A leucine on an exposed loop was the most distinctive residue of the site on uracil-DNA glycosylase, the repair enzyme that removes uracil from DNA. A 64-residue minibinder against this site was mutated stepwise, and each variant was compared with the baseline, the best design up to that point. Every structure and binding effect was computed, not measured.

Target sequence: MTDQPDLFGLAPDAPRPIIPANLPEDWQEALLPEFSAPYFHELTDFLRQERKEYTIYPPAPDVFNALRYTPLGEVKVLILGQDPYHGPNQAHGLSFSVRPGVRVPPSLRNIYKELTEDIPGFVAPKHGYLRSWAEQGVLLLNAVLTVRAGQANSHQGKGWEHFTDAVIKAVNAKEERVVFILWGSYARKKKKLITGKNHVVIESGHPSPLSEQYFFGTRPFSKTNEALEKAGRGPVEWQLPATVTEE

Starting binder: SEYEESRSYLEKKFEIAEGSENLERISFLESIMDILYYYEEQGDPQSIKDFMEINKKNEFLKIR

A model of the two together, with the target as the first chain:
Amino acid sequence: MTDQPDLFGLAPDAPRPIIPANLPEDWQEALLPEFSAPYFHELTDFLRQERKEYTIYPPAPDVFNALRYTPLGEVKVLILGQDPYHGPNQAHGLSFSVRPGVRVPPSLRNIYKELTEDIPGFVAPKHGYLRSWAEQGVLLLNAVLTVRAGQANSHQGKGWEHFTDAVIKAVNAKEERVVFILWGSYARKKKKLITGKNHVVIESGHPSPLSEQYFFGTRPFSKTNEALEKAGRGPVEWQLPATVTEE
Amino acid sequence: SEYEESRSYLEKKFEIAEGSENLERISFLESIMDILYYYEEQGDPQSIKDFMEINKKNEFLKIR
């Protein structure tokens, strides 16, 4: 944290770091250059205007939930999604996850089918709320963190990709092993950012029904736990609670 | 059904996107399927039509 502007000497409209509320301290430190960058200010201005004109998902308090639930020091696994669900009551800031009471989307149903074959004793819950994975160190990150209701990829190319690349790079800089799960061609493009020698990359097709033939049988969940155990890190308990509530 | 027609349309676009290795288009199509399913569950074909009409204006669906 060098070269920050002196807040007491600044003009009223001078740029300042934009730090999301309640972000874990380690993420604040790792991402300070992003929060201080002109592109992030431009992105924030764009989002303020968008929220005046459109319904934007997830709600503003939820945008950074992946980082809130999974501090940088606790990251064991990173699963990369593209952009948030854009239907009502779905997105809450974790990739692939939907709020309690929302029907499980097809990609997540395919994830549950693979878990059933991959992890002995896994029982698919009737919900798609993945917070218990995040609380165990699974960073459920989307490449783009906001979207207009009903308009897929409407916030692509607005700066989120620069920000989430910095998140991936911060995880890559950890010395402890992290398992990166890259589903689909776009996510697999990010493999080049993962250079740490202790890390493991697990790649396959995306769990979407459109690409599921390249996803089923790839066993990413047991492979993740094998990689974590070889590095002396505890495995992920992939079983989800049968019932959930939001906090 | 409206869902099946929309799904078939997206499957055709997906094959083209794979052939051209357009990674952003591939990802767009993969993600849009989850939302199409959401509208199918609402049991209202008009919601599917509305969703598809809005998203067919997207550059990833306008092209062949």

The binder presented mainly its second helix to the target. Below, residues numbered up to 64 belong to the binder, and all higher numbers to the target.

The first variant combined L23->Q + Y38->F + N55->D. In helix 2, L23 had rested against the target's S185 and K189, and Y38 against G87, P88 and Q90; in helix 3, N55 had hydrogen-bonded to the backbone of G150 and A152. The modelled interface deteriorated sharply, and the binder could no longer be placed reliably. Aspartate lacks the hydrogen-bond donor of asparagine, a possible cause, but the three mutations were not separated.

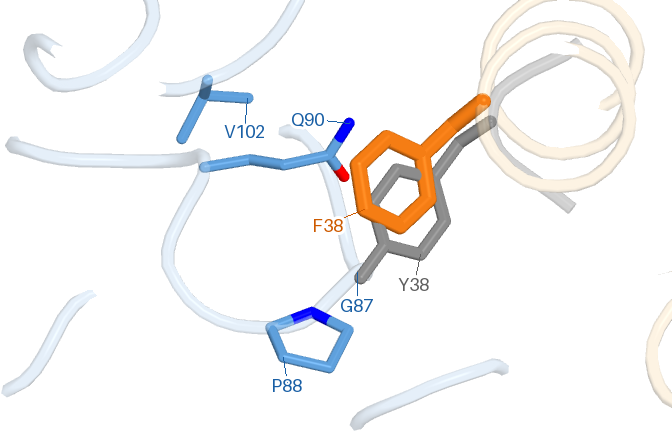
Y38->F, overlaid on the earlier pose, near target G87, P88 and Q90, with the old side chain gray, the new one orange and target residues blue. In every panel, a dashed line is a polar contact in that particular model; the text goes by what most predictions agree on, which may be fewer bonds.

I35->Q replaced a helix 2 isoleucine that lay against the target's Y85 and H86. A large improvement in the modelled interface followed. Glutamine kept both contacts and added a hydrogen bond to Q90, suggesting that this partly polar patch suited a side chain able both to pack and to bond. Nearby, M33 gained contact with P209, while D34 lost touch with P106. Q35 entered the baseline.

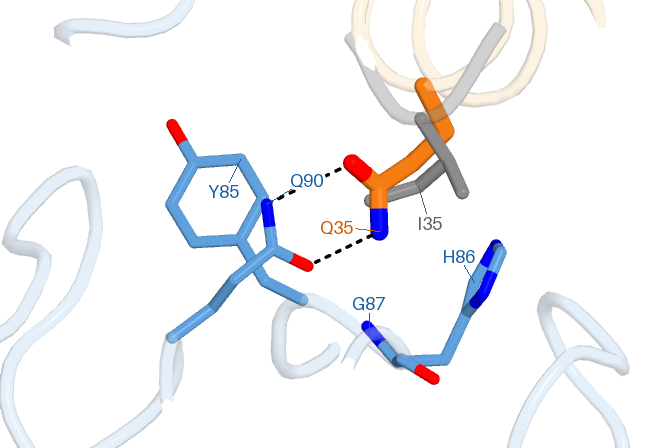
I35->Q with target Y85, H86 and Q90.

E30->D shortened a helix 2 acid that contacted H206 and S208, with a backbone hydrogen bond to S208 and a further hydrogen bond to S211. The modelled interface deteriorated. Aspartate still touched H206 and bonded to both serines, so the contacts offered no clear explanation, although its shorter reach may have strained the fit.

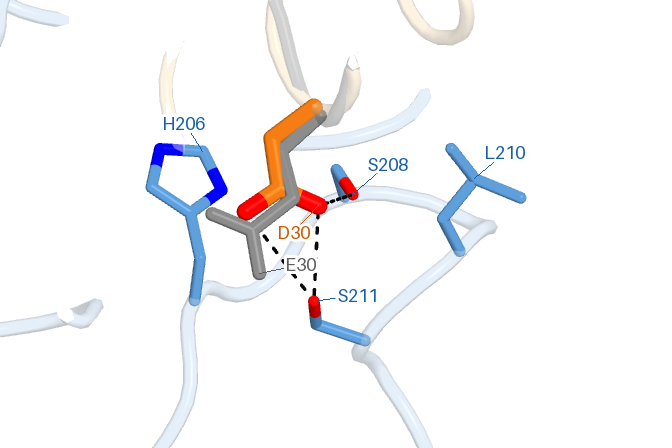
E30->D with target H206, S208 and S211.

E24->D made the same substitution early in helix 2, where glutamate formed a salt bridge with K189. This left the modelled interface essentially unchanged. Aspartate preserved the charge and the bridge, so the exact length seemed unimportant here. The baseline retained E24.

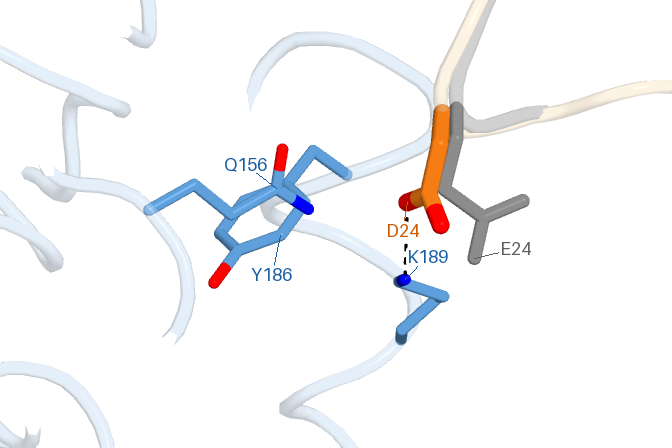
E24->D with target Q156, Y186 and K189.

In R7->Y + D34->R + R64->E, the original R7 had only grazed P209 from helix 1, and the terminal R64 had no stable partner. D34, midway along helix 2, had hydrogen-bonded to Y85 and to the side chain and backbone of S107. The modelled interface deteriorated severely, leaving no dependable binding geometry. Arginine cannot replace a carboxylate as a hydrogen-bond acceptor, which made position 34 a plausible cause, though it was never mutated alone.

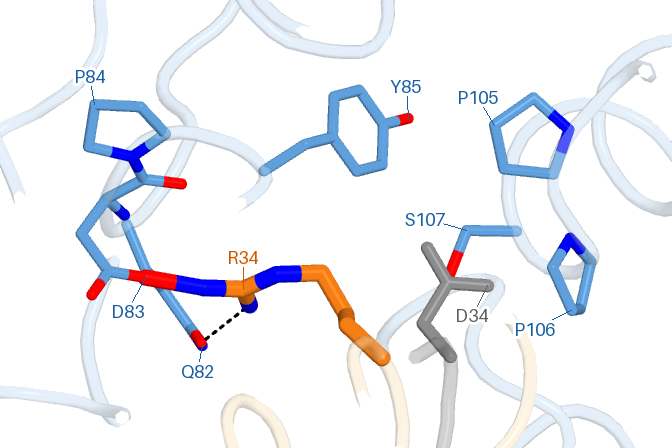
D34->R with target Y85, P105, P106 and S107.

Y38->N exchanged the ring that lay against P88 and Q90 for a small amide. The modelled interface deteriorated. Asparagine made only glancing contact with Q90 and R103, probably because it was too short to cover the loop surface that tyrosine had reached.

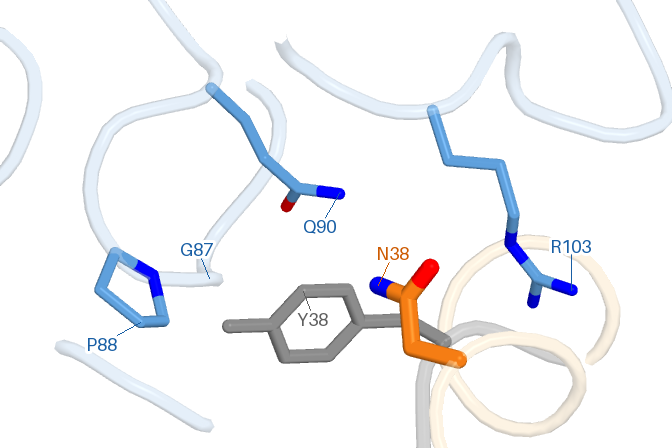
Y38->N with target P88, Q90 and R103.

L10->E + I26->A + K62->N altered three peripheral positions: L10 in helix 1 had brushed L210, I26 in helix 2 had brushed S185, and K62 in the tail had no lasting contact. The result was a deterioration of the modelled interface. The binder shifted, bringing E10 against Y214 and giving S31 a hydrogen bond to H86, but separating F14 from L210, F28 from N153 and E30 from its bond to S211. These losses may have outweighed the gains, although no single mutation could be blamed.

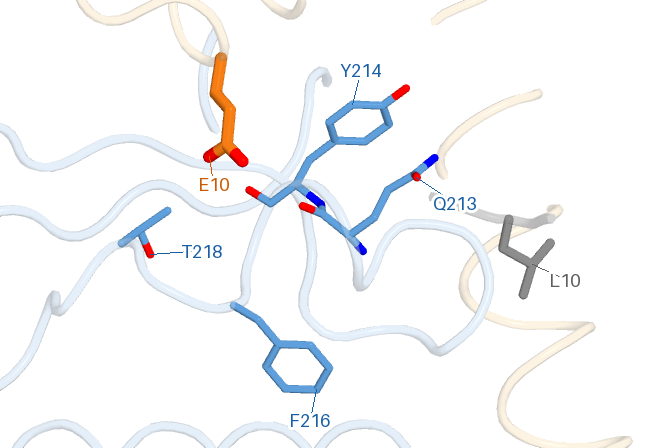
L10->E near target Q213, Y214 and F216, with the old binder overlaid on the new pose.

Y37->M put a flexible side chain in place of a helix 2 ring that contacted R103 and P106. The modelled interface improved, and M37 was carried forward. Methionine spanned P106 and P209, while the neighbouring Y38 moved from P88 to R103 and P105, and D34 regained P106. A pliable nonpolar chain probably fitted the two proline rings better than tyrosine had.

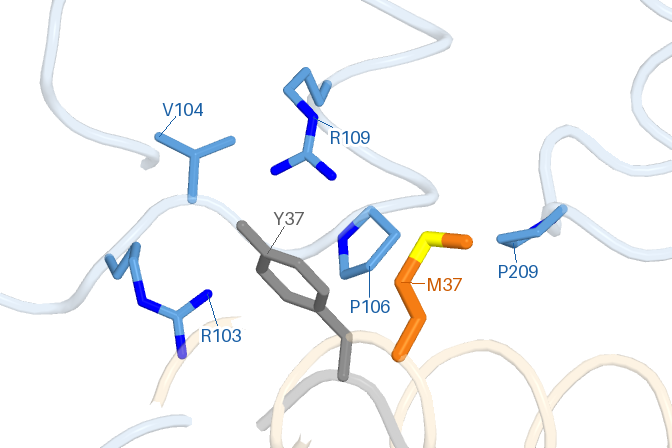
Y37->M with target R103, P106 and P209.

M37->I then substituted a branched side chain for the methionine between P106 and P209. The modelled interface held steady. Isoleucine touched the same prolines, implying that aliphatic packing mattered more than methionine's sulfur or flexibility. M37 stayed in the baseline.

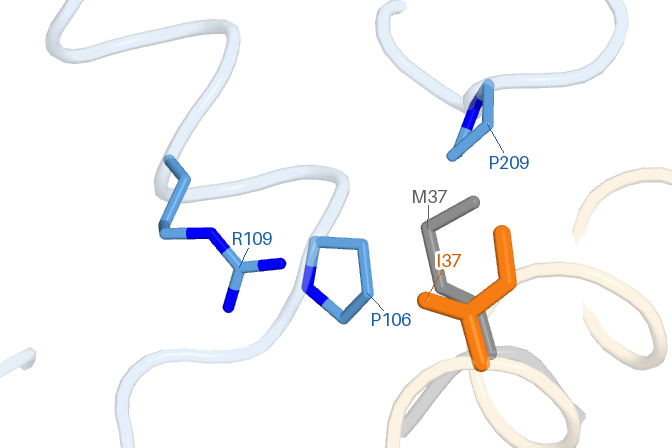
M37->I with target P106, R109 and P209.

L23->P + E30->Y + Q42->M ran the length of helix 2. L23 had contacted S185 and K189, E30 had lain against H206 and bonded to S208 and S211, and Q42 had skimmed R103. Together the mutations improved the modelled interface, and all three joined the baseline. P23 sat against S185 and Y186, near the start of the helix, where proline is most easily accommodated. Y30 kept the S211 hydrogen bond and added contact with L210, whereas M42 remained marginal. Elsewhere, S31 bonded to H86 and Y38 reached V102. The helix may have seated better overall, but the gain could not be assigned to one mutation.

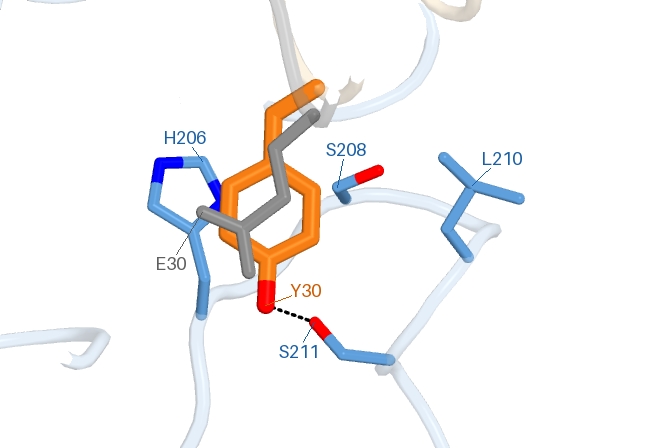
E30->Y with target H206, S208, L210 and S211.

E24->F placed an aromatic ring where glutamate now touched Y186 and paired with K189. The modelled interface deteriorated. Phenylalanine contacted Q156 and Y186 and made no salt bridge; its rigid bulk may have suited this largely polar edge poorly.

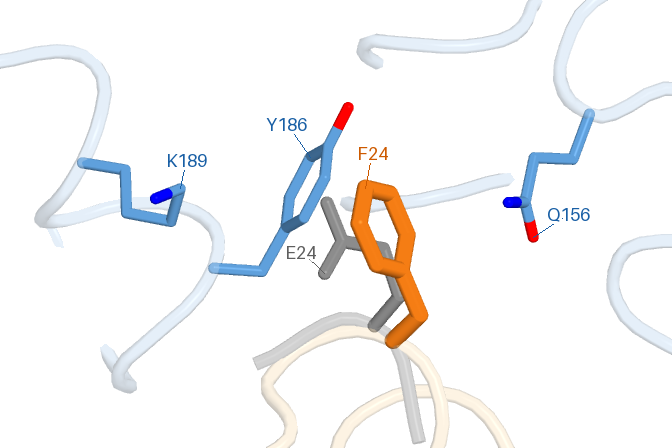
E24->F with target Q156, Y186 and K189.

I54->T introduced a smaller, polar residue in helix 3, where isoleucine leaned on Q151. There was no appreciable change in the modelled interface. Threonine maintained the contact, which apparently did not require a fully hydrophobic partner. I54 was retained.

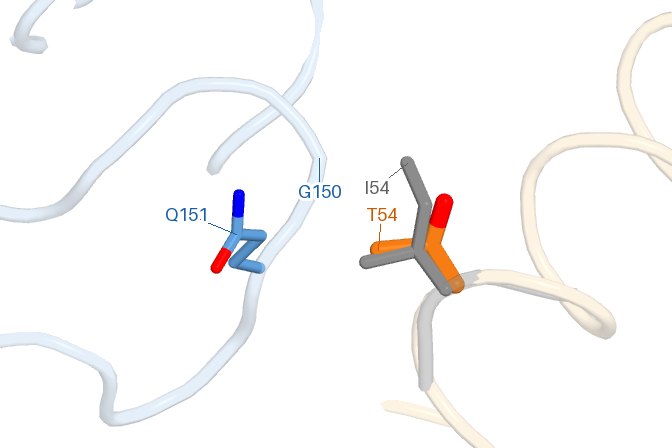
I54->T with target G150 and Q151.

M37->I was repeated on the updated baseline, where methionine still bridged P106 and P209. The modelled interface again stayed level, and the mutation was not adopted. Isoleucine kept both contacts, consistent with either aliphatic residue serving here, and E41 gained a contact with R103 to no evident benefit.

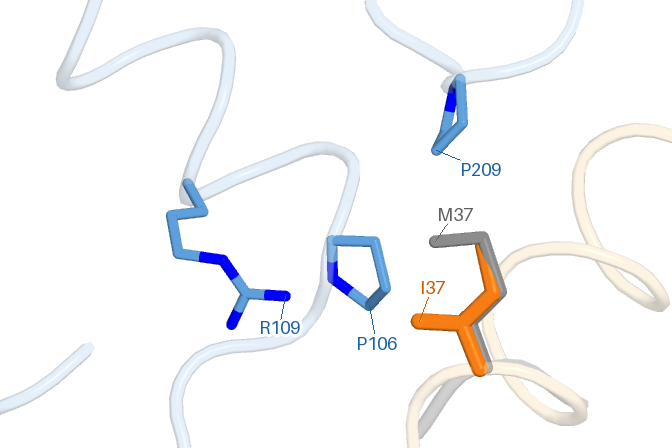
M37->I beside target P106, R109 and P209.

E18->I + I32->V + M37->I coupled the same exchange at the prolines with mutations of E18, which grazed Y214 from helix 1, and I32, which met A152 from helix 2. The modelled interface neither improved nor deteriorated, and the baseline stood. I37 held both prolines, I18 had no stable contact, and V32 scarcely reached A152. The weakened contacts probably contributed little, although offsetting effects could not be excluded.

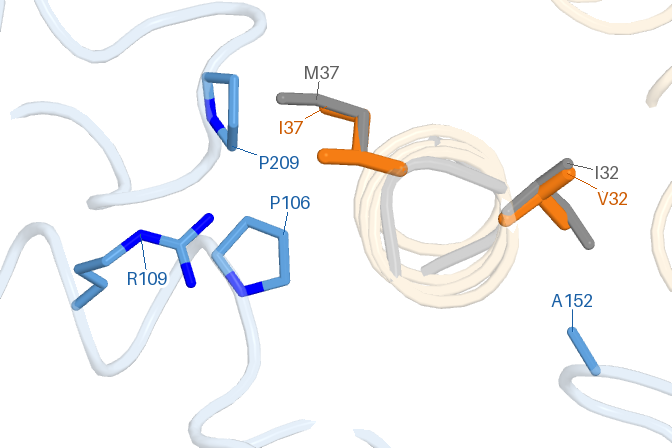
M37->I + I32->V with target P106, A152 and P209.

E24->L replaced the glutamate that contacted Y186 and K189 with an aliphatic residue. The modelled interface remained comparable, so E24 was kept. Like phenylalanine, leucine touched Q156 and Y186 without a salt bridge; S27 also lost contact with Y186, and F60 with Q156. The bridge therefore appeared dispensable, and the earlier penalty for phenylalanine more likely reflected its size or shape.

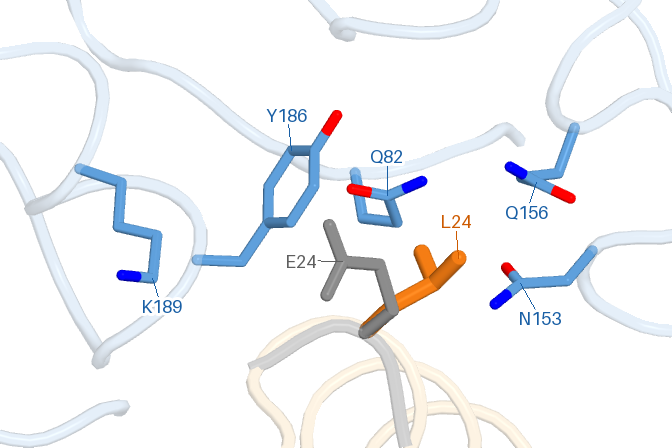
E24->L with target Q156, Y186 and K189.

Y30->E restored the starting residue where tyrosine contacted H206, S208 and L210 and bonded to S211. The reversion made little difference to the modelled interface, and Y30 remained. Glutamate gave up L210 but kept the S211 bond and recovered the backbone hydrogen bond to S208. Tyrosine thus seemed unnecessary for the earlier three-mutation gain, which pointed to P23, M42 or both.

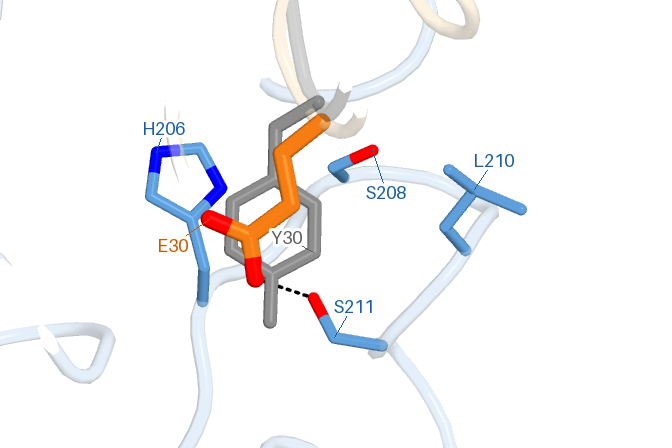
Y30->E with target H206, S208, L210 and S211.

The best design overall carried L23->P + E30->Y + I35->Q + Y37->M + Q42->M. Its modelled interface was greatly improved over the start and was predicted with confidence.

Final binder: SEYEESRSYLEKKFEIAEGSENPERISFLYSIMDQLMYYEEMGDPQSIKDFMEINKKNEFLKIR

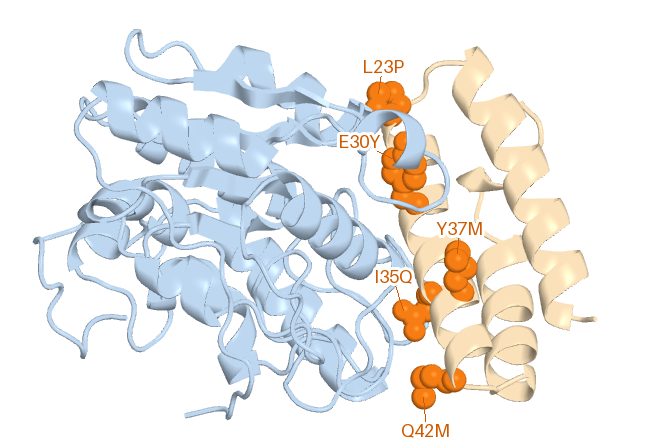
The whole final complex, with the target pale blue, the binder pale orange and side chains that differ from the start as orange spheres.

For this target, the predictions favored a helix laid across several loops, with polar and nonpolar side chains matched to neighbouring patches. The clearest preferences were glutamine at binder position 35, packing against H86 and bonding to Q90, and an aliphatic residue at 37, methionine or isoleucine, between P106 and P209. Position 38 favored tyrosine over a short amide, and position 30 a long side chain, glutamate or tyrosine, that could bond to S211. The best models also kept aspartate at 34 bonded to S107, asparagine at 55 bonded to the G150 backbone, and proline at 23 against S185 and Y186, although none of these was tested alone. Position 54 tolerated threonine, and position 24 accepted either acid or leucine. The predictions argued against shortening residues 30 or 38 to aspartate or asparagine respectively, against phenylalanine at 24 and, less certainly, against disturbing the hydrogen bonds at 34 and 55.